Reading an antibody interface with a putative exonuclease V alpha subunit

The starting design is an antibody Fv set against a putative exonuclease V alpha subunit from Lactobacillaceae, possibly a single domain of it. All structures and binding changes described here are a computer model's predictions rather than laboratory observations.

Target: MSGTRRLEKQFIILGGYSMCVLVVRNVIGTASASTPDKAKPFLDKLCNAVDLKTPTSVDFSGLSVLTTVFLNNSIGKLGSLYSVSELNKFIKLDASSLTTFQKKKVQMVMENAKQKLSQEEIKGEID

Starting design: VH: EVQLVESGGGLVQPGGSLRLSCAASEFDSSTTLESWVRQAPGKGLEWVSVISKRGNTSYADSVKGRFTISRDNSKNTLYLQMNSLRAEDTGVYYCARQYGPDPGYWGQGTLVTVSS VL: DIQMTQSPSSLSASVGDRVTITCQASQDTLNELNWYQQKPGKAPKLLIFDASRLGTGVPSRFSASGSGTDFTFTISSLQPEDIATYYCHQFLFQMITFGQGTRLEIK

Co-folded model of the target and the binder:
Amino acid sequence: MSGTRRLEKQFIILGGYSMCVLVVRNVIGTASASTPDKAKPFLDKLCNAVDLKTPTSVDFSGLSVLTTVFLNNSIGKLGSLYSVSELNKFIKLDASSLTTFQKKKVQMVMENAKQKLSQEEIKGEID
Amino acid sequence: EVQLVESGGGLVQPGGSLRLSCAASEFDSSTTLESWVRQAPGKGLEWVSVISKRGNTSYADSVKGRFTISRDNSKNTLYLQMNSLRAEDTGVYYCARQYGPDPGYWGQGTLVTVSS
Amino acid sequence: DIQMTQSPSSLSASVGDRVTITCQASQDTLNELNWYQQKPGKAPKLLIFDASRLGTGVPSRFSASGSGTDFTFTISSLQPEDIATYYCHQFLFQMITFGQGTRLEIK
């Protein structure tokens, strides 16, 4: 190894501990988060994070399309699978990665599914 | 009461293979995690592997690439396939199941001895 | 990875004594911390989960407290049947970690 170091994706630090970063565009392979088929691999990653106790920040950067269909078939399903306590420990939605319009879609989907996400993630339009 | 019974342990030479089984006495759809934990003679507990309800797996670094955890829900049985065994893999292997928030139930263990 | 450090590694106490064991994590455990008892020749048994909640059927002389990185396990009045090794345990970042154990003996 001629001086090249292994490059790894950095965790972020929040509340005194590391979090993995889950980039939606990378998970679905496209900037168009629009269909249930694209939502499935994202939901699988979210479920894996909770099941294996992995604090995870969800990064919505780089999406040209983010539909309520996609959201309802991904983050909108989490409340039927896990308790609020589990979700608040392991899944945080990075509000700074969402446009104002996208934030409103996410808030509507969460409210319709009666899910409670981290208030920091949802309330932080300025953040 | 759910009981977990490990089997498949024994004496094996270095480089050999064993398959451990953990049969549960009852099906329990609330199981969220299943795991293998080992204990070398006179030593503490060491986690080996975990499998989630959805089938996602994780392994300790010491066994990654050599051991495979799997599950057959029709037989209510957890497996550990152990390949390329080393002397340091010697120990009692326990299976454990977690049910909801209660990290629940352990088997009585099966002994694996890796020796020339 | 989270490292778990128990103190002491061993101790002796008399029947009726209050016994305290500590566990320190290298980073926040999000209260995903359990305490196990292992009697000689037996499988581990859960005593405490979620940092402070008593497992089903566990005697009330066992208790635990703490949050974040610093945790305490207590036996309020030691009984002869409490001879065991005690382990703290956590599960985060897809990895399970046990403390090194605390061997408890009766004087």
């Amino acid at each position: 190894m001629s001086g090249t170091r292994r490059l790894e994706k950095q965790f972020i630090i929040l509340g005194g501990y590391s979090m993995c970063v889950l980039v939606v565009r990378n998970v679905i392979g496209t900037a168009s988060a629009s269909t249930p088929d694209k939502a499935k691999p994202f939901l699988d990653k979210l479920c894996n994070a909770v099941d294996l106790k992995t604090p995870t920040s969800v990064d919505f950067s780089g999406l040209s399309v983010l539909t309520t269909v996609f959201l309802n078939n991904s983050i909108g399903k989490l409340g039927s699978l896990y308790s609020v306590s589990e979700l608040n420990k392991f899944i945080k939605l990075d509000a700074s990665s969402l446009t104002t319009f996208q934030k409103k879609k996410v808030q509507m989907v969460m409210e319709n599914a009666k899910q409670k996400l981290s208030q920091e993630e949802i309330k932080g339009e300025i953040d | 009461e759910v009981q977990l019974v490990e089997s498949g342990g024994g004496l094996v030479q270095p480089g050999g293979s064993l398959r451990l089984s953990c049969a549960a006495s009852e099906f329990d759809s609330s199981t969220t995690l299943e795991s293998w934990v080992r204990q070398a003679p006179g030593k503490g507990l060491e986690w080996v592997s975990v499998i989630s309800k959805r089938g996602n797996t994780s392994y300790a670094d010491s066994v990654k690439g050599r051991f495979t955890i799997s599950r057959d829900n029709s037989k209510n049985t957890l497996y550990l396939q152990m390949n390329s065994l080393r002397a340091e893999d010697t120990g009692v292997y326990y299976c454990a199941r977690q049910y909801g928030p209660d990290p629940g139930y352990w088997g009585q263990g099966t002994l694996v001895t890796v020796s020339s | 990875d989270i490292q778990m450090t128990q103190s002491p590694s061993s101790l002796s106490a008399s029947v009726g004594d209050r016994v305290t064991i500590t566990c320190q994590a290298s980073q926040d455990t999000l209260n995903e911390l359990n305490w196990y008892q292992q009697k000689p020749g037996k499988a581990p048994k859960l005593l405490i989960f979620d940092a402070s909640r008593l497992g089903t059927g566990v005697p009330s002389r066992f208790s635990a407290s703490g949050s974040g990185t610093d945790f305490t396990f207590t036996i309020s009045s030691l009984q002869p049947e409490d001879i065991a090794t005690y382990y703290c345990h956590q599960f985060l970042f897809q990895m399970i970690t046990f403390g090194q154990g605390t061997r408890l003996e009766i004087k």

Residues are numbered sequentially along each chain. The heavy-chain CDR-H2 loop lies against a target helix at C47, N48 and D51. Light-chain CDR-L3 hydrogen-bonds, backbone to backbone, with target L52 and K53, while CDR-L1 meets target Y17 and forms salt bridges with K53 and K89. Each variant is compared with the best design so far, the parent sequence.

1. The first variant combines light-chain L30M and Q94G. L30 touches target Y17 and makes a backbone hydrogen bond to K89; Q94 rests against target L52 and bonds to its backbone. The variant is predicted to bind more tightly and becomes the parent sequence. M30 adds contact with P55 and K89, G94 keeps the backbone bond, and light-chain F93 gains target T54. Methionine's reach may help, as may the room that glycine leaves.

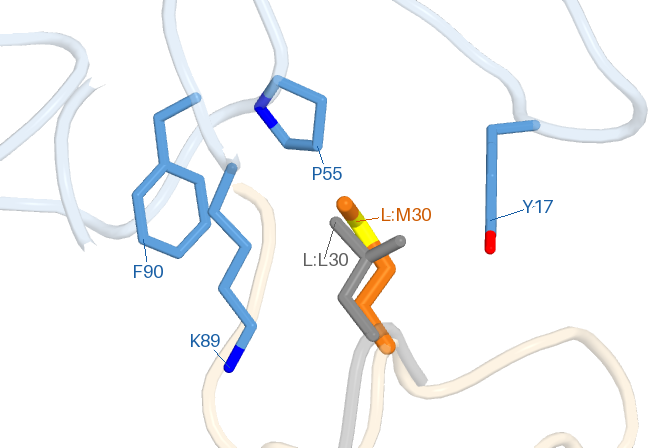
Light-chain L30M beside target Y17, P55, K89 and F90, with the old side chain gray, the new one orange and target residues blue. Only one of the repeated predictions is pictured each time, with dashes for its possible hydrogen bonds; a bond that most other predictions lack is treated as absent in the text.

2. Heavy-chain L33M is paired with light-chain F93P. L33 grazes target D51 and L52, while F93 contacts F11, S18, C20, T54 and P55 and bonds to the K53 backbone. Predicted affinity falls sharply, and the model cannot place the antibody reliably. Proline lacks an amide hydrogen and restricts the backbone, so it may disrupt the pairing with K53, though M33 could also contribute.

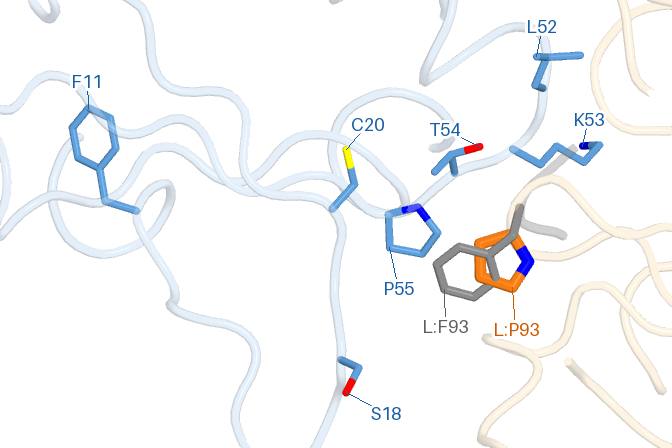
Light-chain F93P near target S18, K53, T54 and P55.

3. Heavy-chain S52K and R54L change residues that touch target D51 and C47, respectively. This variant is predicted to bind much more weakly. Both contacts persist, so they do not explain the drop. Lysine may be too long for serine's space, and leucine removes a positive charge near an acidic helix.

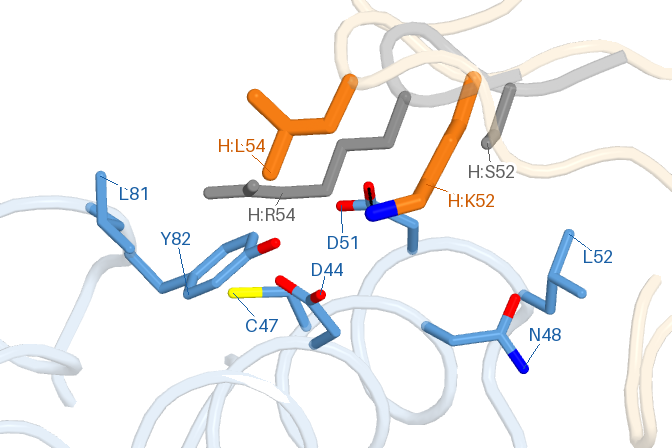
Heavy-chain R54L and S52K near target D44, C47, N48 and D51.

4. Next come light-chain E32F and F93H. E32 forms salt bridges with target K53 and K89, and F93 lies across S18, T54 and P55. Predicted affinity falls. F32 still touches both lysines but cannot pair with their charges, and light-chain M30 loses its bond to K89. H93 hydrogen-bonds to target S18 but touches fewer residues. The lost salt bridges are a plausible cause.

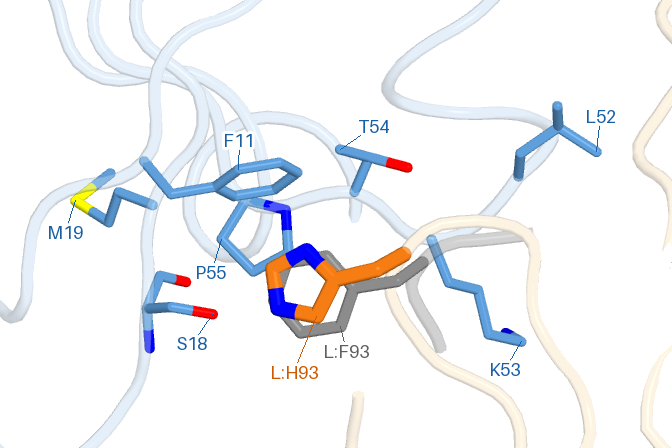
Light-chain F93H near target S18, K53 and P55.

5. Light-chain D28W replaces a contact with target Y17, and light-chain F91E a ring lying against target L52 and K53. The result is predicted to bind far more weakly, with no dependable docking arrangement. A charge beside the hydrophobic L52 could be costly, and tryptophan may crowd Y17.

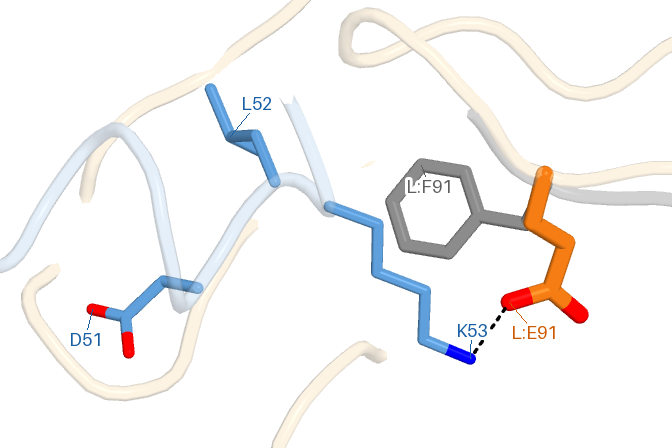
Light-chain F91E near target D51, L52 and K53.

6. Heavy-chain L33V and K53S alter a leucine that brushes target D51 and L52 and a lysine with no consistent target contact. Predicted affinity rises, and both mutations enter the parent sequence. V33 settles against D51, and S53 hydrogen-bonds to it, including through the backbone. Heavy-chain T31, V50 and S52 gain contacts with target Y82, L52 and N48, respectively. The smaller side chains probably let the heavy chain sit closer.

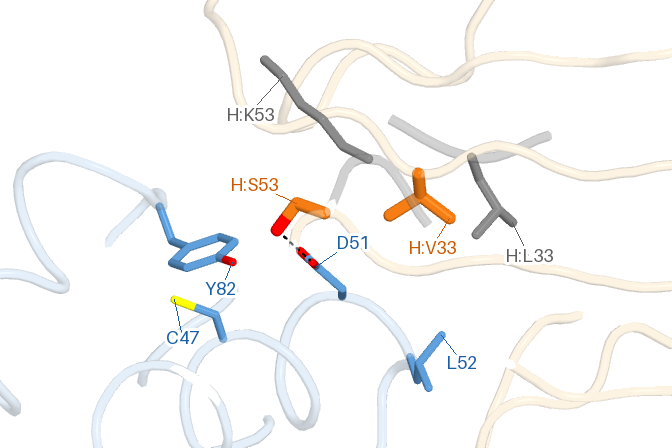
Heavy-chain K53S and L33V near target C47, D51, L52 and Y82.

7. This variant carries heavy-chain S52Y with light-chain D28Q and F93Y. S52 hydrogen-bonds to target N48, D28 skims Y17, and F93 covers S18, T54 and P55. Predicted affinity falls steeply. Q28 reaches target G16, Y93 bonds to the S18 backbone, and heavy-chain R54 pairs with D51. However, the N48 bond disappears, as do contacts from heavy-chain T31, V33 and V50, suggesting that Y52 wedges the surfaces apart.

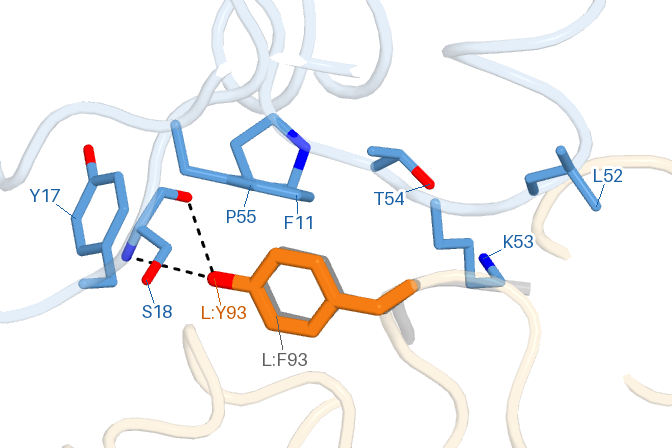
Light-chain F93Y near target S18, T54 and P55.

8. Heavy-chain S53N accompanies light-chain M30W and L92D. S53 bonds to target D51, M30 sits among Y17, P55 and K89, and L92 touches F90. The variant is predicted to bind much more weakly, and its placement is uncertain. Enlarging either of the first two residues could cause crowding, while aspartate is a poor partner for F90's ring.

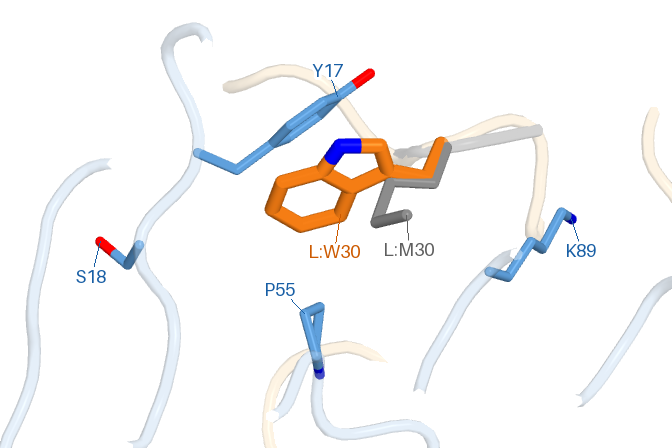
Light-chain M30W near target Y17, S18, P55 and K89, with the variant laid onto the earlier design's pose.

9. Light-chain L92F and G94W replace the leucine touching target F90 and the glycine bonded to the target L52 backbone. Predicted affinity falls a long way, and no trustworthy complex emerges. Two large rings may not fit where the backbones must approach closely.

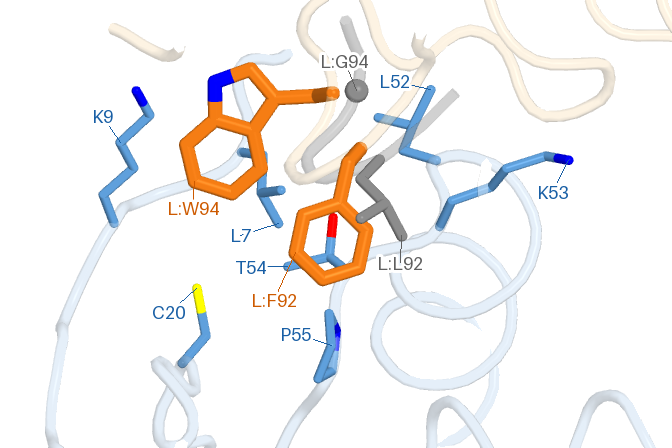
Light-chain G94W and L92F near target L52, K53, T54 and P55.

10. Heavy-chain G100K joins light-chain D28N and F93N. G100 and D28 only lightly touch target E86 and Y17, respectively; F93 covers S18, T54 and P55 and bonds to the L52 and K53 backbone. Tighter binding is predicted, so this becomes the parent sequence. K100 forms a salt bridge with E86, and N28 contacts G16 and Y17. N93 gives up the ring's contacts but keeps the backbone bonds, which suggests that those bonds matter more than the ring.

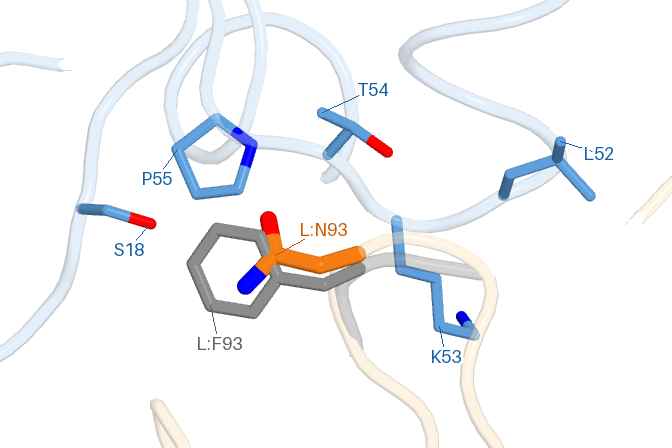
Light-chain F93N near target S18, L52, K53, T54 and P55.

11. Heavy-chain V50I and S52I enlarge two residues touching target L52, with S52 also bonded to N48. The pair is predicted to bind more weakly. I52 touches N48 without a hydrogen bond, I50 scarcely reaches L52, and heavy-chain V33 and S53 lose their contact and bonds with target D51. Added bulk again seems to displace the loop.

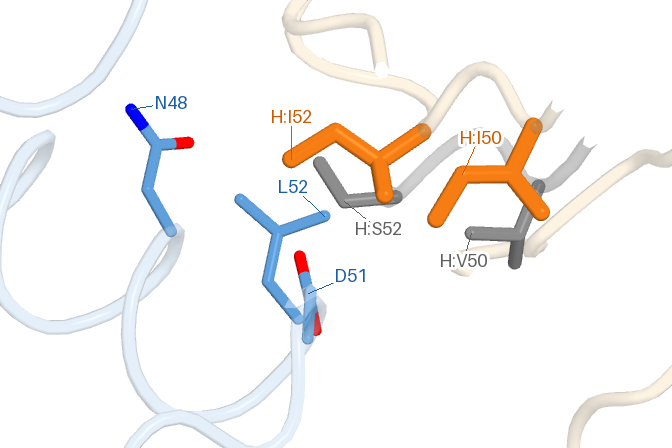
Heavy-chain S52I and V50I near target N48, D51 and L52.

12. Heavy-chain K100S and light-chain N28D change the salt-bridge partner of target E86 and the residue against G16 and Y17. Predicted affinity is essentially unchanged, and the parent sequence stays. S100 hydrogen-bonds to E86, and D28 touches only Y17. Unless the effects cancel, neither lysine nor asparagine is essential here, hinting that F93N contributes to the gain in variant 10.

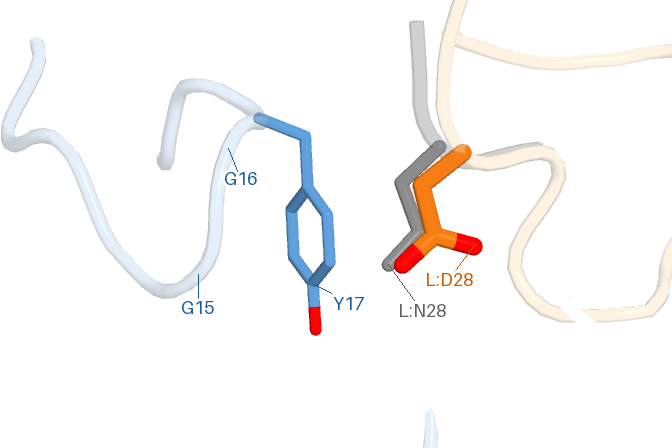
Light-chain N28D near target G15, G16 and Y17.

13. Heavy-chain V33Y and R54N replace the valine against target D51 and an arginine that now touches C47 and forms a salt bridge with D44. Predicted affinity falls markedly. Both new residues make only glancing contact. Heavy-chain N56 gains a bond to target N48, but backbone bonds from heavy-chain S53 to D51 and light-chain N93 to L52 vanish. Tyrosine's bulk and the missing charge are both plausible causes.

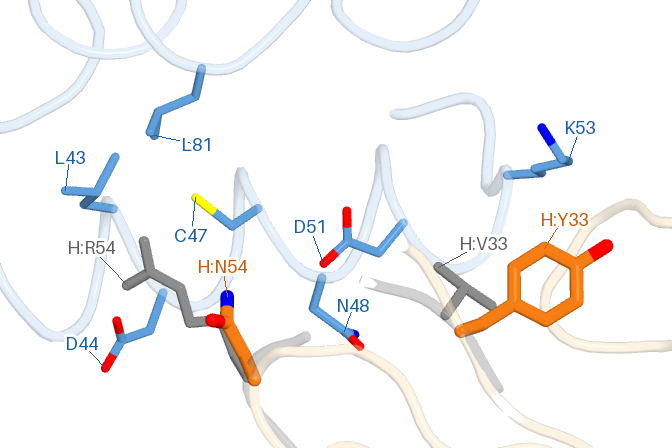
Heavy-chain R54N and V33Y near target D44, C47, N48 and D51.

14. Heavy-chain R54S is combined with light-chain G94F. R54 pairs with target D44, and G94 bonds to the L52 backbone. The variant is predicted to bind far more weakly. S54 merely brushes D51. F94 keeps its backbone bond and touches L52 and T54, but light-chain N93 loses its L52 bond, light-chain L92 leaves K53, and heavy-chain N56 leaves L52. The ring probably shifts the interface, compounding the lost salt bridge.

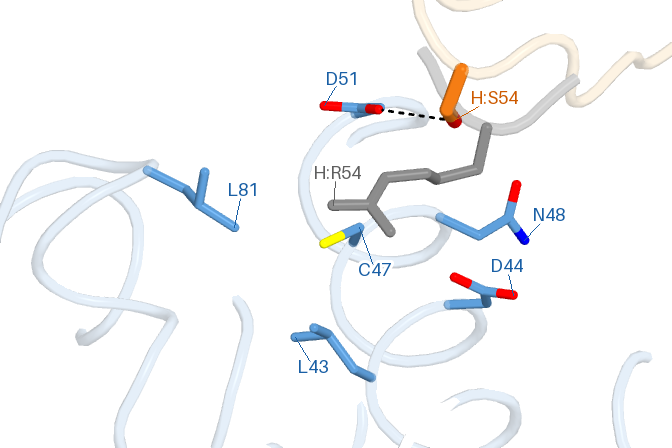
Heavy-chain R54S near target D44, C47 and D51.

The best design is variant 10, which is confidently placed and predicted to bind far more tightly than the start. It carries heavy-chain L33V, K53S and G100K and light-chain D28N, L30M, F93N and Q94G.

Final design: VH: EVQLVESGGGLVQPGGSLRLSCAASEFDSSTTVESWVRQAPGKGLEWVSVISSRGNTSYADSVKGRFTISRDNSKNTLYLQMNSLRAEDTGVYYCARQYKPDPGYWGQGTLVTVSS VL: DIQMTQSPSSLSASVGDRVTITCQASQNTMNELNWYQQKPGKAPKLLIFDASRLGTGVPSRFSASGSGTDFTFTISSLQPEDIATYYCHQFLNGMITFGQGTRLEIK

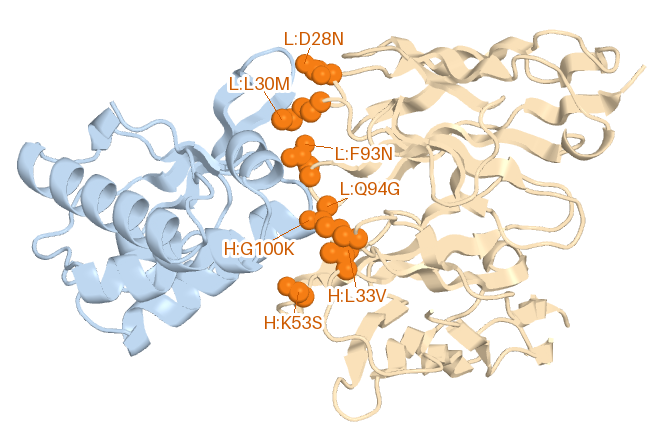
The final complex, with the target pale blue, the antibody pale orange and side chains that differ from the start shown as orange spheres.

Because mutations always come in groups, preferences at single positions are inferences. The predictions favor a close fit around target N48, D51, L52 and K53. On the heavy chain, that means compact valines at 33 and 50 and small hydrogen-bonding serines at 52 and 53. On the light chain, it means N93 and G94 pairing with the target backbone, beside hydrophobic F91 and L92, with flexible M30 against target Y17 and P55.

Around this core, the predictions favor complementary charges: heavy-chain R54 for target D44, and light-chain E32 for target K53 and K89. Target E86 accepts lysine or serine at heavy-chain 100, and Y17 accepts asparagine or aspartate at light-chain 28. They disfavor variants that enlarge heavy-chain 52, put rings at heavy-chain 33 or light-chain 94, place proline at light-chain 93, make light-chain 91 or 92 acidic, or remove R54 or E32.